Interviewer: The target is an ATP-cone domain-containing protein from Candidatus Woesebacteria, with the sequence MGILRVKKKDGSEEDFDKGKITAGVIKSGASEEEAEKVVQEVEIWANTVEGGVVSTDEIAAKVVESLLGVNLKASTSFEEYRKTKTSESN

The starting minibinder is MSEKERREREEEAEALRRLLAYYIHNNFVENGGPTPEQRRAIEKIMENAKELGIASEETERIIEGLMREARRNPGMSEEEVLEKVSRIL

This is the structural model for those sequences.
Amino acid sequence: MGILRVKKKDGSEEDFDKGKITAGVIKSGASEEEAEKVVQEVEIWANTVEGGVVSTDEIAAKVVESLLGVNLKASTSFEEYRKTKTSESN
Amino acid sequence: MSEKERREREEEAEALRRLLAYYIHNNFVENGGPTPEQRRAIEKIMENAKELGIASEETERIIEGLMREARRNPGMSEEEVLEKVSRIL
């Protein structure tokens, strides 16, 4: 299972779900093509992380960094949406 | 410059202000400092601001000062950070 692991605030780990990232990016106003580019960049970065474990905050920062290169409004919406609607879960 | 282009540039400027204020508040007030990836996101925000013409090297120094202020003031709200960012950018 060469699957990236995500470390949550409580110390537990779960498998990385790129489908969640894709959906969040599209919900933020990005096109499907832009979302695919962002997810690819996130996966490439994540595969460079020694140990294969990243935090949810690091993933979010990488998503924002990638979105700033393709769709600035979506980058802002992504963080605002996470903060106001779903931030409690992570 | 067209009306559409002017509107888009102002939207971009406001987006950068809000995103920067969020990262300053979240990383320097809430979390005690950014991770390397969060630092890179802040750097990318400032690159965009310079390209848009709302930031310079002096602006960067002022923002670094705001980040230090935010770290020392855990009661600072995101709205207060945004007000300060908006005066700088």
């Amino acid at each position: 299972m060469g699957i990236l692991r995500v470390k949550k605030k409580d110390g537990s780990e779960e498998d990385f779900d790129k489908g969640k990232i894709t959906a969040g990016v599209i919900k933020s106003g990005a096109s499907e093509e832009e979302a695919e580019k962002v997810v690819q960049e996130v996966e490439i970065w994540a595969n460079t992380v020694e140990g294969g474990v990243v935090s949810t905050d690091e993933i979010a920062a990488k998503v924002v960094e990638s979105l700033l290169g393709v769709n600035l409004k979506a980058s802002t919406s992504f963080e605002e949406y996470r903060k106001t609607k779903t931030s409690e879960s992570n | 410059m067209s009306e559409k282009e002017r509107r888009e540039r102002e939207e971009e400027a406001e987006a950068l202000r809000r995103l920067l204020a969020y990262y300053i508040h979240n990383n320097f007030v809430e979390n005690g400092g950014p991770t390397p990836e969060q630092r890179r996101a802040i750097e990318k925000i400032m690159e965009n601001a310079k390209e848009l013409g709302i930031a310079s090297e002096e602006t960067e120094r002022i923002i670094e000062g705001l980040m230090r202020e935010a770290r020392r003031n855990p009661g600072m709200s995101e709205e207060e950070v945004l007000e300060k960012v908006s005066r700088i950018l």

Designer: All structures and binding effects here are computed estimates that only experiments could confirm.

Interviewer: The first substitution in the binder is Leu19His, in helix 1. What happens?

Designer: Leu19 rests against the target's Val64, Leu68, Thr76 and Glu79. The variant comes out far behind in the prediction, so the starting design remains our template. No reliable bound arrangement emerges, but a polar ring probably suits this partly hydrophobic patch poorly.

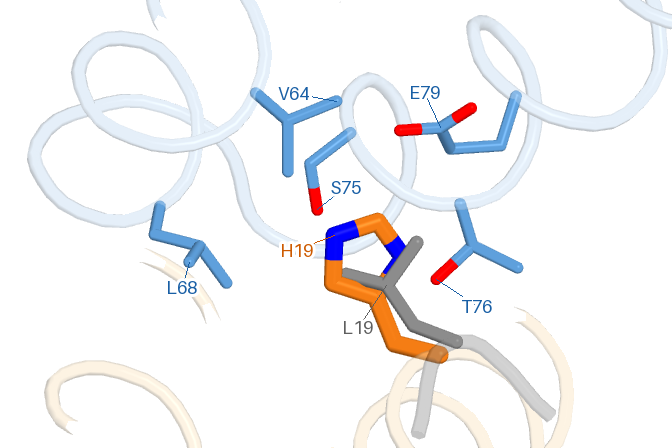
Leu19His, with the old side chain in gray, the new one in orange, and target residues Val64, Leu68, Ser75, Thr76 and Glu79 in blue. Only one of the repeated predictions is pictured each time, with dashes for its possible hydrogen bonds; a bond that most other predictions lack is treated as absent in the text.

Interviewer: In helix 2, the binder's Ala41 only grazes the target's Ala61 and Leu68. What about Ala41Val?

Designer: The modelled interaction gets much stronger, and this becomes the template. Valine meets the target's Ala61, Val64 and Glu65, probably filling space that alanine leaves empty. Elsewhere, binder Arg18 gains a salt bridge to target Glu80 and binder Ile45 reaches target Leu68, while contacts with the target's Trp45 and Glu58 disappear.

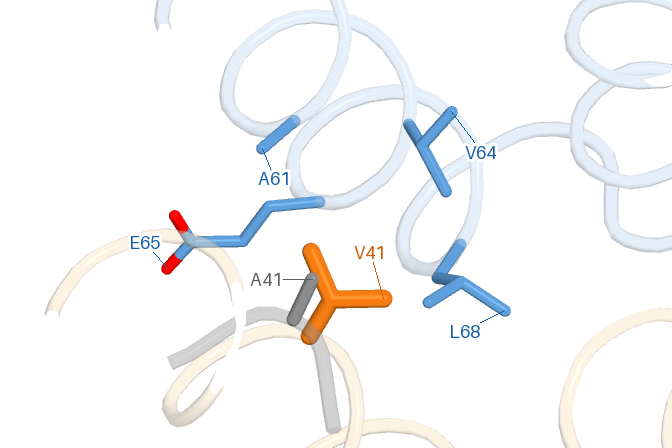
Ala41Val beside target residues Ala61, Val64, Glu65 and Leu68.

Interviewer: How does Tyr22Met in helix 1 fare?

Designer: The tyrosine lies against the target's Glu79 and Lys83, hydrogen bonding to the glutamate. Replacing it is predicted to be advantageous, so Met22 joins Val41 in the template. Methionine touches both residues plus target Glu80, although the hydrogen bonds from binder positions 22 and 23 to Glu79 are lost. Its flexible chain may fit better along the carbon stems of these charged residues.

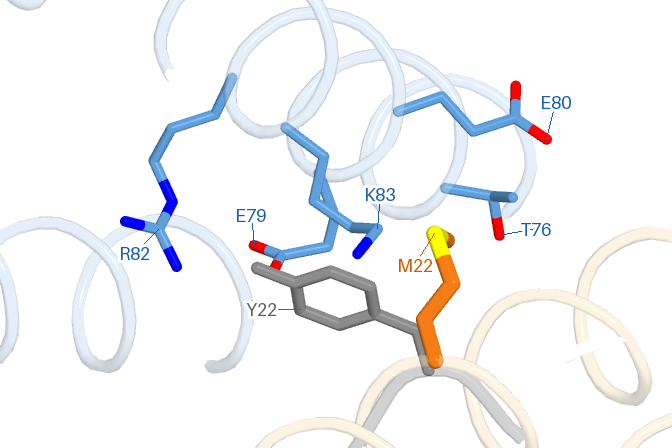
Tyr22Met with target residues Glu79, Glu80 and Lys83.

Interviewer: Further along that helix, Asn26 just brushes the target's Glu79 and Lys83. What does Asn26Lys do?

Designer: It is predicted to be tolerated, with no real gain, so the template stands. Lysine forms a salt bridge with Glu79 but also approaches the target's positive Arg82, and the two effects may cancel.

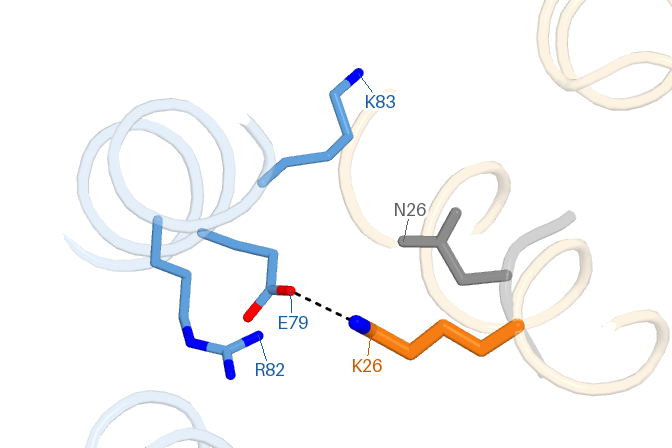
Asn26Lys near target residues Glu79, Arg82 and Lys83.

Interviewer: The template's Val41 now sits against the target's Ala61 and Glu65. What happens with Val41Thr?

Designer: The modelled interaction gets weaker, and valine stays. Threonine hydrogen bonds to the backbone of Ala61 and touches the target's Val64 and Glu65. Since the two side chains are similar in shape, the likely cost is burying a hydroxyl, whose new bond may not repay its lost contact with water.

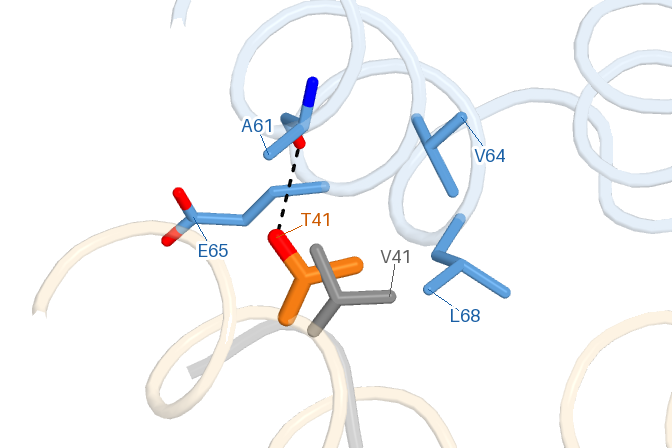
Val41Thr with target residues Ala61, Val64 and Glu65.

Interviewer: And Tyr23Arg, where the binder's helix 1 leans on target Glu79?

Designer: That is predicted to be very damaging. Arginine keeps the contact and even adds a salt bridge to Glu79, so the contacts alone don't explain it. Perhaps the aromatic ring provides shape or support that a flexible, charged chain cannot.

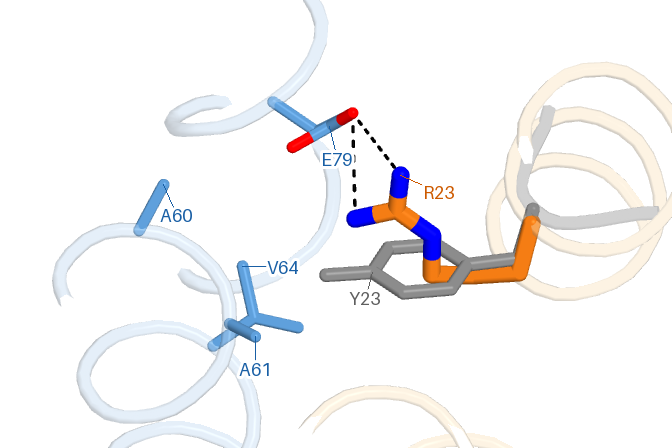
Tyr23Arg alongside target residues Ala60, Ala61, Val64 and Glu79.

Interviewer: What about reversing a charge in helix 2, with Glu37Lys?

Designer: Glu37 touches the target's Ala61 and Lys62, close to its negative Glu65. The variant comes out level in the prediction and isn't kept. Lysine adds contact with target Trp45 and a salt bridge to Glu65, but now has Lys62 as a like-charged neighbour. It seems to exchange one repulsion for another.

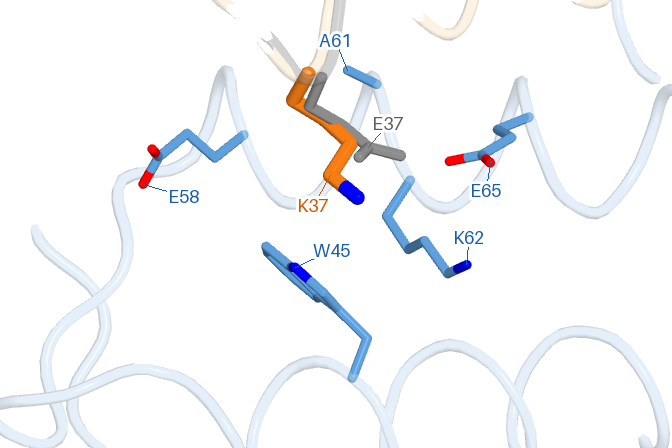
Glu37Lys among target residues Trp45, Ala61, Lys62 and Glu65.

Interviewer: The binder's Leu19 still contacts the target's Val64, Leu68, Thr76 and Glu79. How does Leu19Arg compare?

Designer: It is predicted to be very harmful, and the binder cannot be placed on the target with confidence. A long, charged side chain is probably hard to accommodate against Val64 and Leu68.

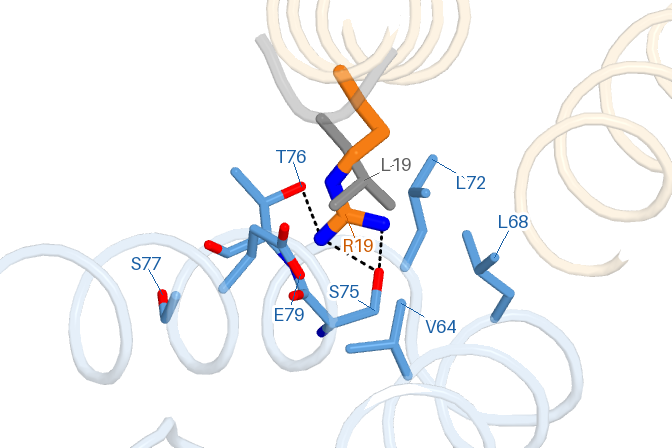
Leu19Arg with target residues Val64, Leu68, Thr76 and Glu79.

Interviewer: In the binder's helix 2, Ile45 meets target Leu68. What follows from Ile45Phe?

Designer: A much weaker modelled interaction. Phenylalanine still touches Leu68, but helix 1 loses contacts, including binder Leu19 with target Val64 and binder Glu12 with target Leu72. The larger ring may change how the two helices settle on the target.

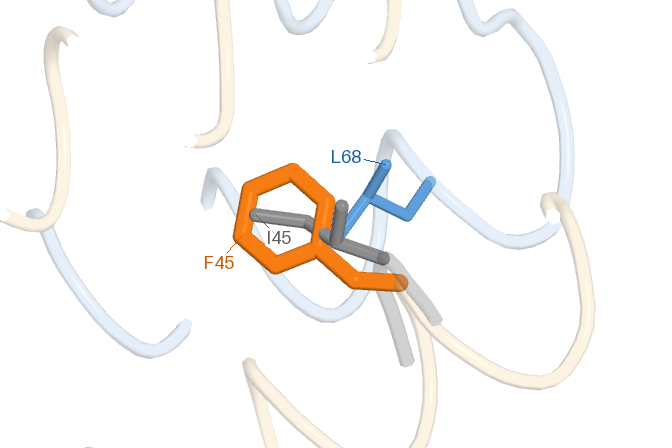
Ile45Phe next to target residue Leu68.

Interviewer: The template's Met22 spans the target's Glu79, Glu80 and Lys83. What about Met22Ala?

Designer: This variant comes out behind in the prediction. Alanine reaches only Glu80, which suggests that methionine's length matters for covering this stretch of the target helix.

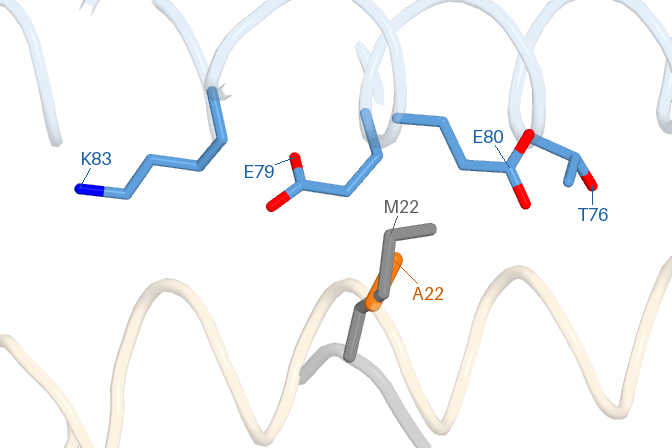
Met22Ala beside target residues Glu79, Glu80 and Lys83.

Interviewer: Arg7, early in the binder's helix 1, has no lasting contact with the target. What does Arg7Lys do?

Designer: It is predicted to be harmless but no help, so arginine stays. Lysine makes no consistent contact either, as expected for a swap that preserves charge away from the interface.

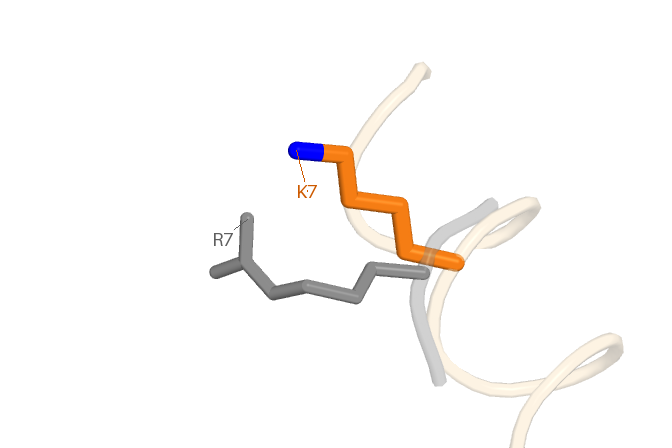
Arg7Lys, with no target residue near enough to be shown.

Interviewer: How does Leu19Glu fare, replacing the leucine that faces the target's Val64, Leu68, Thr76 and Glu79?

Designer: The modelled interaction gets far weaker. Glutamate hydrogen bonds to the target's Ser75 and Thr76 but gives up Val64 and Leu68, and binder Glu11 loses its salt bridge to target Lys73. Together with histidine and arginine, this points to a need for nonpolar packing here.

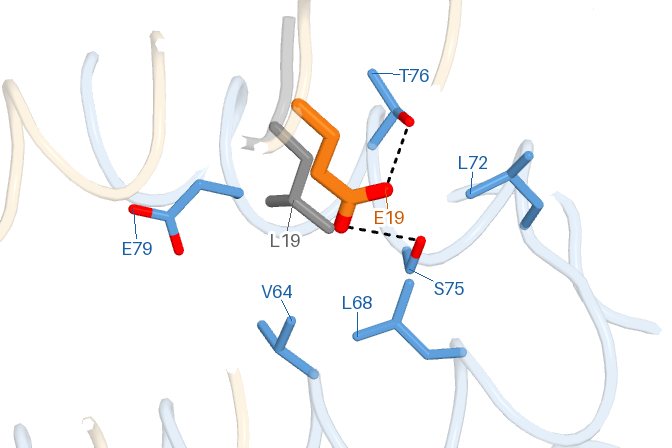
Leu19Glu among target residues Val64, Leu68, Ser75 and Thr76.

Interviewer: And Ala15Val, one helical turn earlier?

Designer: Ala15 nestles against the target's Lys73 and Thr76, with a backbone hydrogen bond to the threonine. The substitution is predicted to be harmful. Valine touches target Leu72 instead, and binder Arg18 also loses Thr76. The helices probably approach too closely here for a branched side chain.

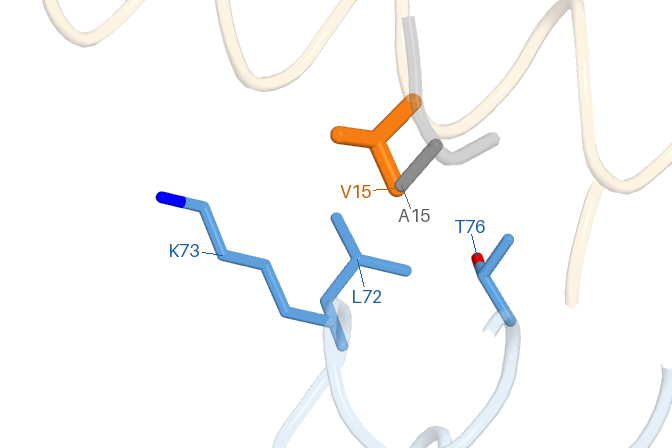
Ala15Val with target residues Leu72, Lys73 and Thr76.

Interviewer: In the template, Arg18 touches target Thr76 and forms a salt bridge with target Glu80. What happens with Arg18Tyr?

Designer: The prediction puts it behind the template. Tyrosine keeps the Thr76 contact but cannot supply the salt bridge. That loss is a plausible cause, though contacts from binder Leu19 to target Val64 and binder Met22 to target Lys83 also go.

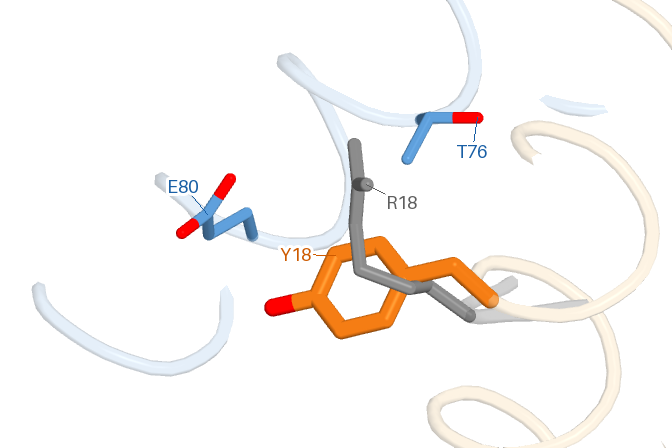
Arg18Tyr near target residues Thr76 and Glu80.

Interviewer: What about Ile45Met, back at the binder isoleucine that rests on target Leu68?

Designer: It is predicted to be highly damaging. Methionine retains Leu68, yet, as with phenylalanine, binder Leu19 loses target Val64 and binder Arg18 loses target Thr76. Being hydrophobic appears insufficient, and isoleucine's compact, branched shape may help keep the helices seated.

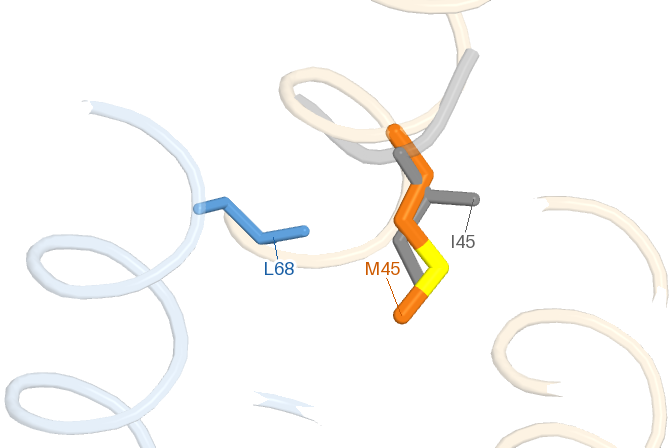
Ile45Met beside target residue Leu68.

Interviewer: Asn48, also in the binder's helix 2, touches target Leu72. How does Asn48Met do?

Designer: The modelled interaction weakens. Methionine contacts target Leu68 instead, while binder Ala15 loses its hydrogen bond to target Thr76 and binder Arg18 its salt bridge to target Glu80. The new hydrophobic contact may come at the expense of helix 1's fit.

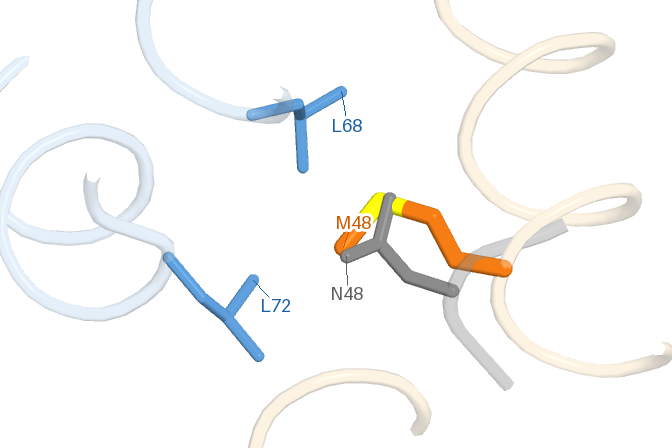
Asn48Met with target residues Leu68 and Leu72.

Interviewer: And Asn26Gln, where the binder's asparagine scarcely reaches the target's Glu79 and Lys83?

Designer: It comes out about even in the prediction, leaving the template unchanged. Glutamine only skims those residues and target Arg82, so the extra length seems to add little.

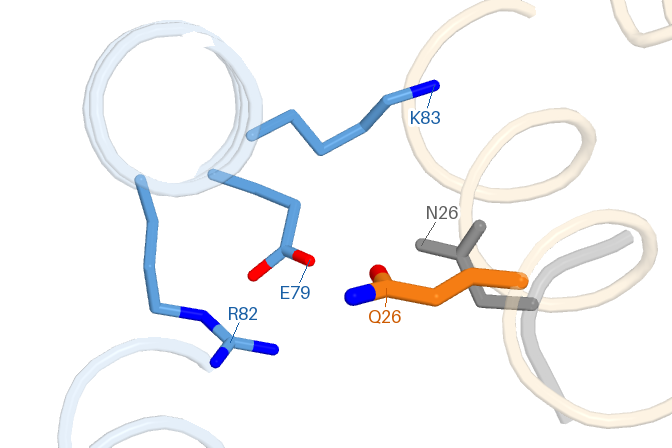
Asn26Gln near target residues Glu79, Arg82 and Lys83.

Interviewer: What does Val41Tyr do at the binder's contact with target Ala61 and Glu65?

Designer: That variant falls far behind in the prediction. There is no dependable bound structure to inspect, but tyrosine is probably too large for the space that valine fills.

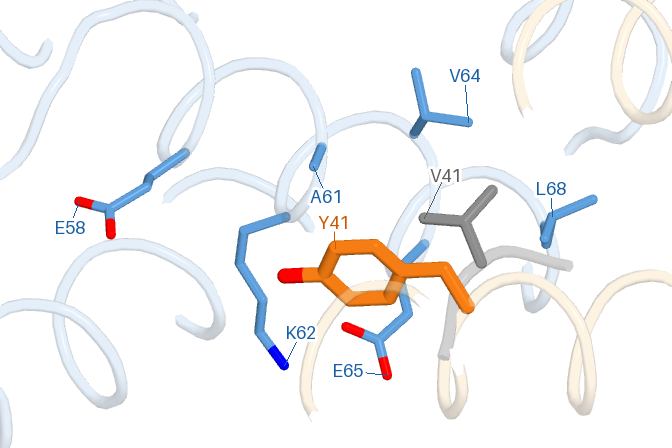
Val41Tyr among target residues Ala61, Val64, Glu65 and Leu68.

Interviewer: Which design is best overall?

Designer: The one carrying Ala41Val/Tyr22Met, which comes out far ahead of the start in the prediction and has a confidently modelled interface. Its sequence is MSEKERREREEEAEALRRLLAMYIHNNFVENGGPTPEQRRVIEKIMENAKELGIASEETERIIEGLMREARRNPGMSEEEVLEKVSRIL

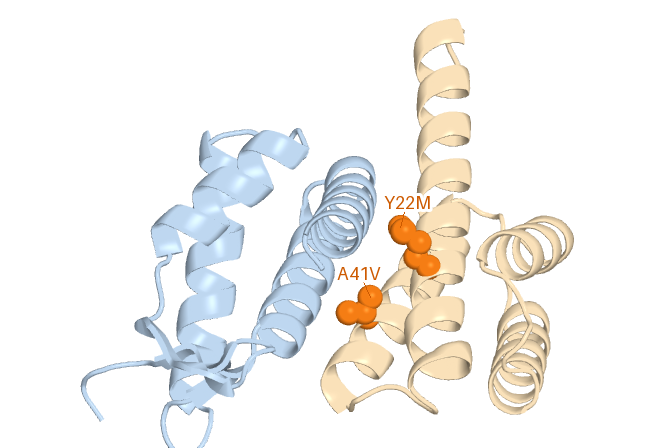
The whole final complex, with the target in pale blue, the binder in pale orange and the Ala41Val/Tyr22Met side chains as orange spheres.

Interviewer: So what does this target want from a binder?

Designer: The predictions favor closely fitted nonpolar side chains facing the target's Ala61, Val64 and Leu68: leucine at binder position 19, valine at 41 and isoleucine at 45. Along the target helix running from Leu72 to Lys83, they favor a small alanine at binder position 15, arginine at 18 to pair with target Glu80, a long, flexible methionine at 22, tyrosine at 23 and asparagine over methionine at 48.

They disfavor polar or charged residues at binder position 19, anything tried at 41 that is smaller, much larger or more polar than valine, and phenylalanine or methionine at 45. Positions 7, 26 and 37 tolerate the substitutions tried. New salt bridges from 23, 26 or 37 bring no predicted gain, whereas both helpful substitutions appear to improve packing.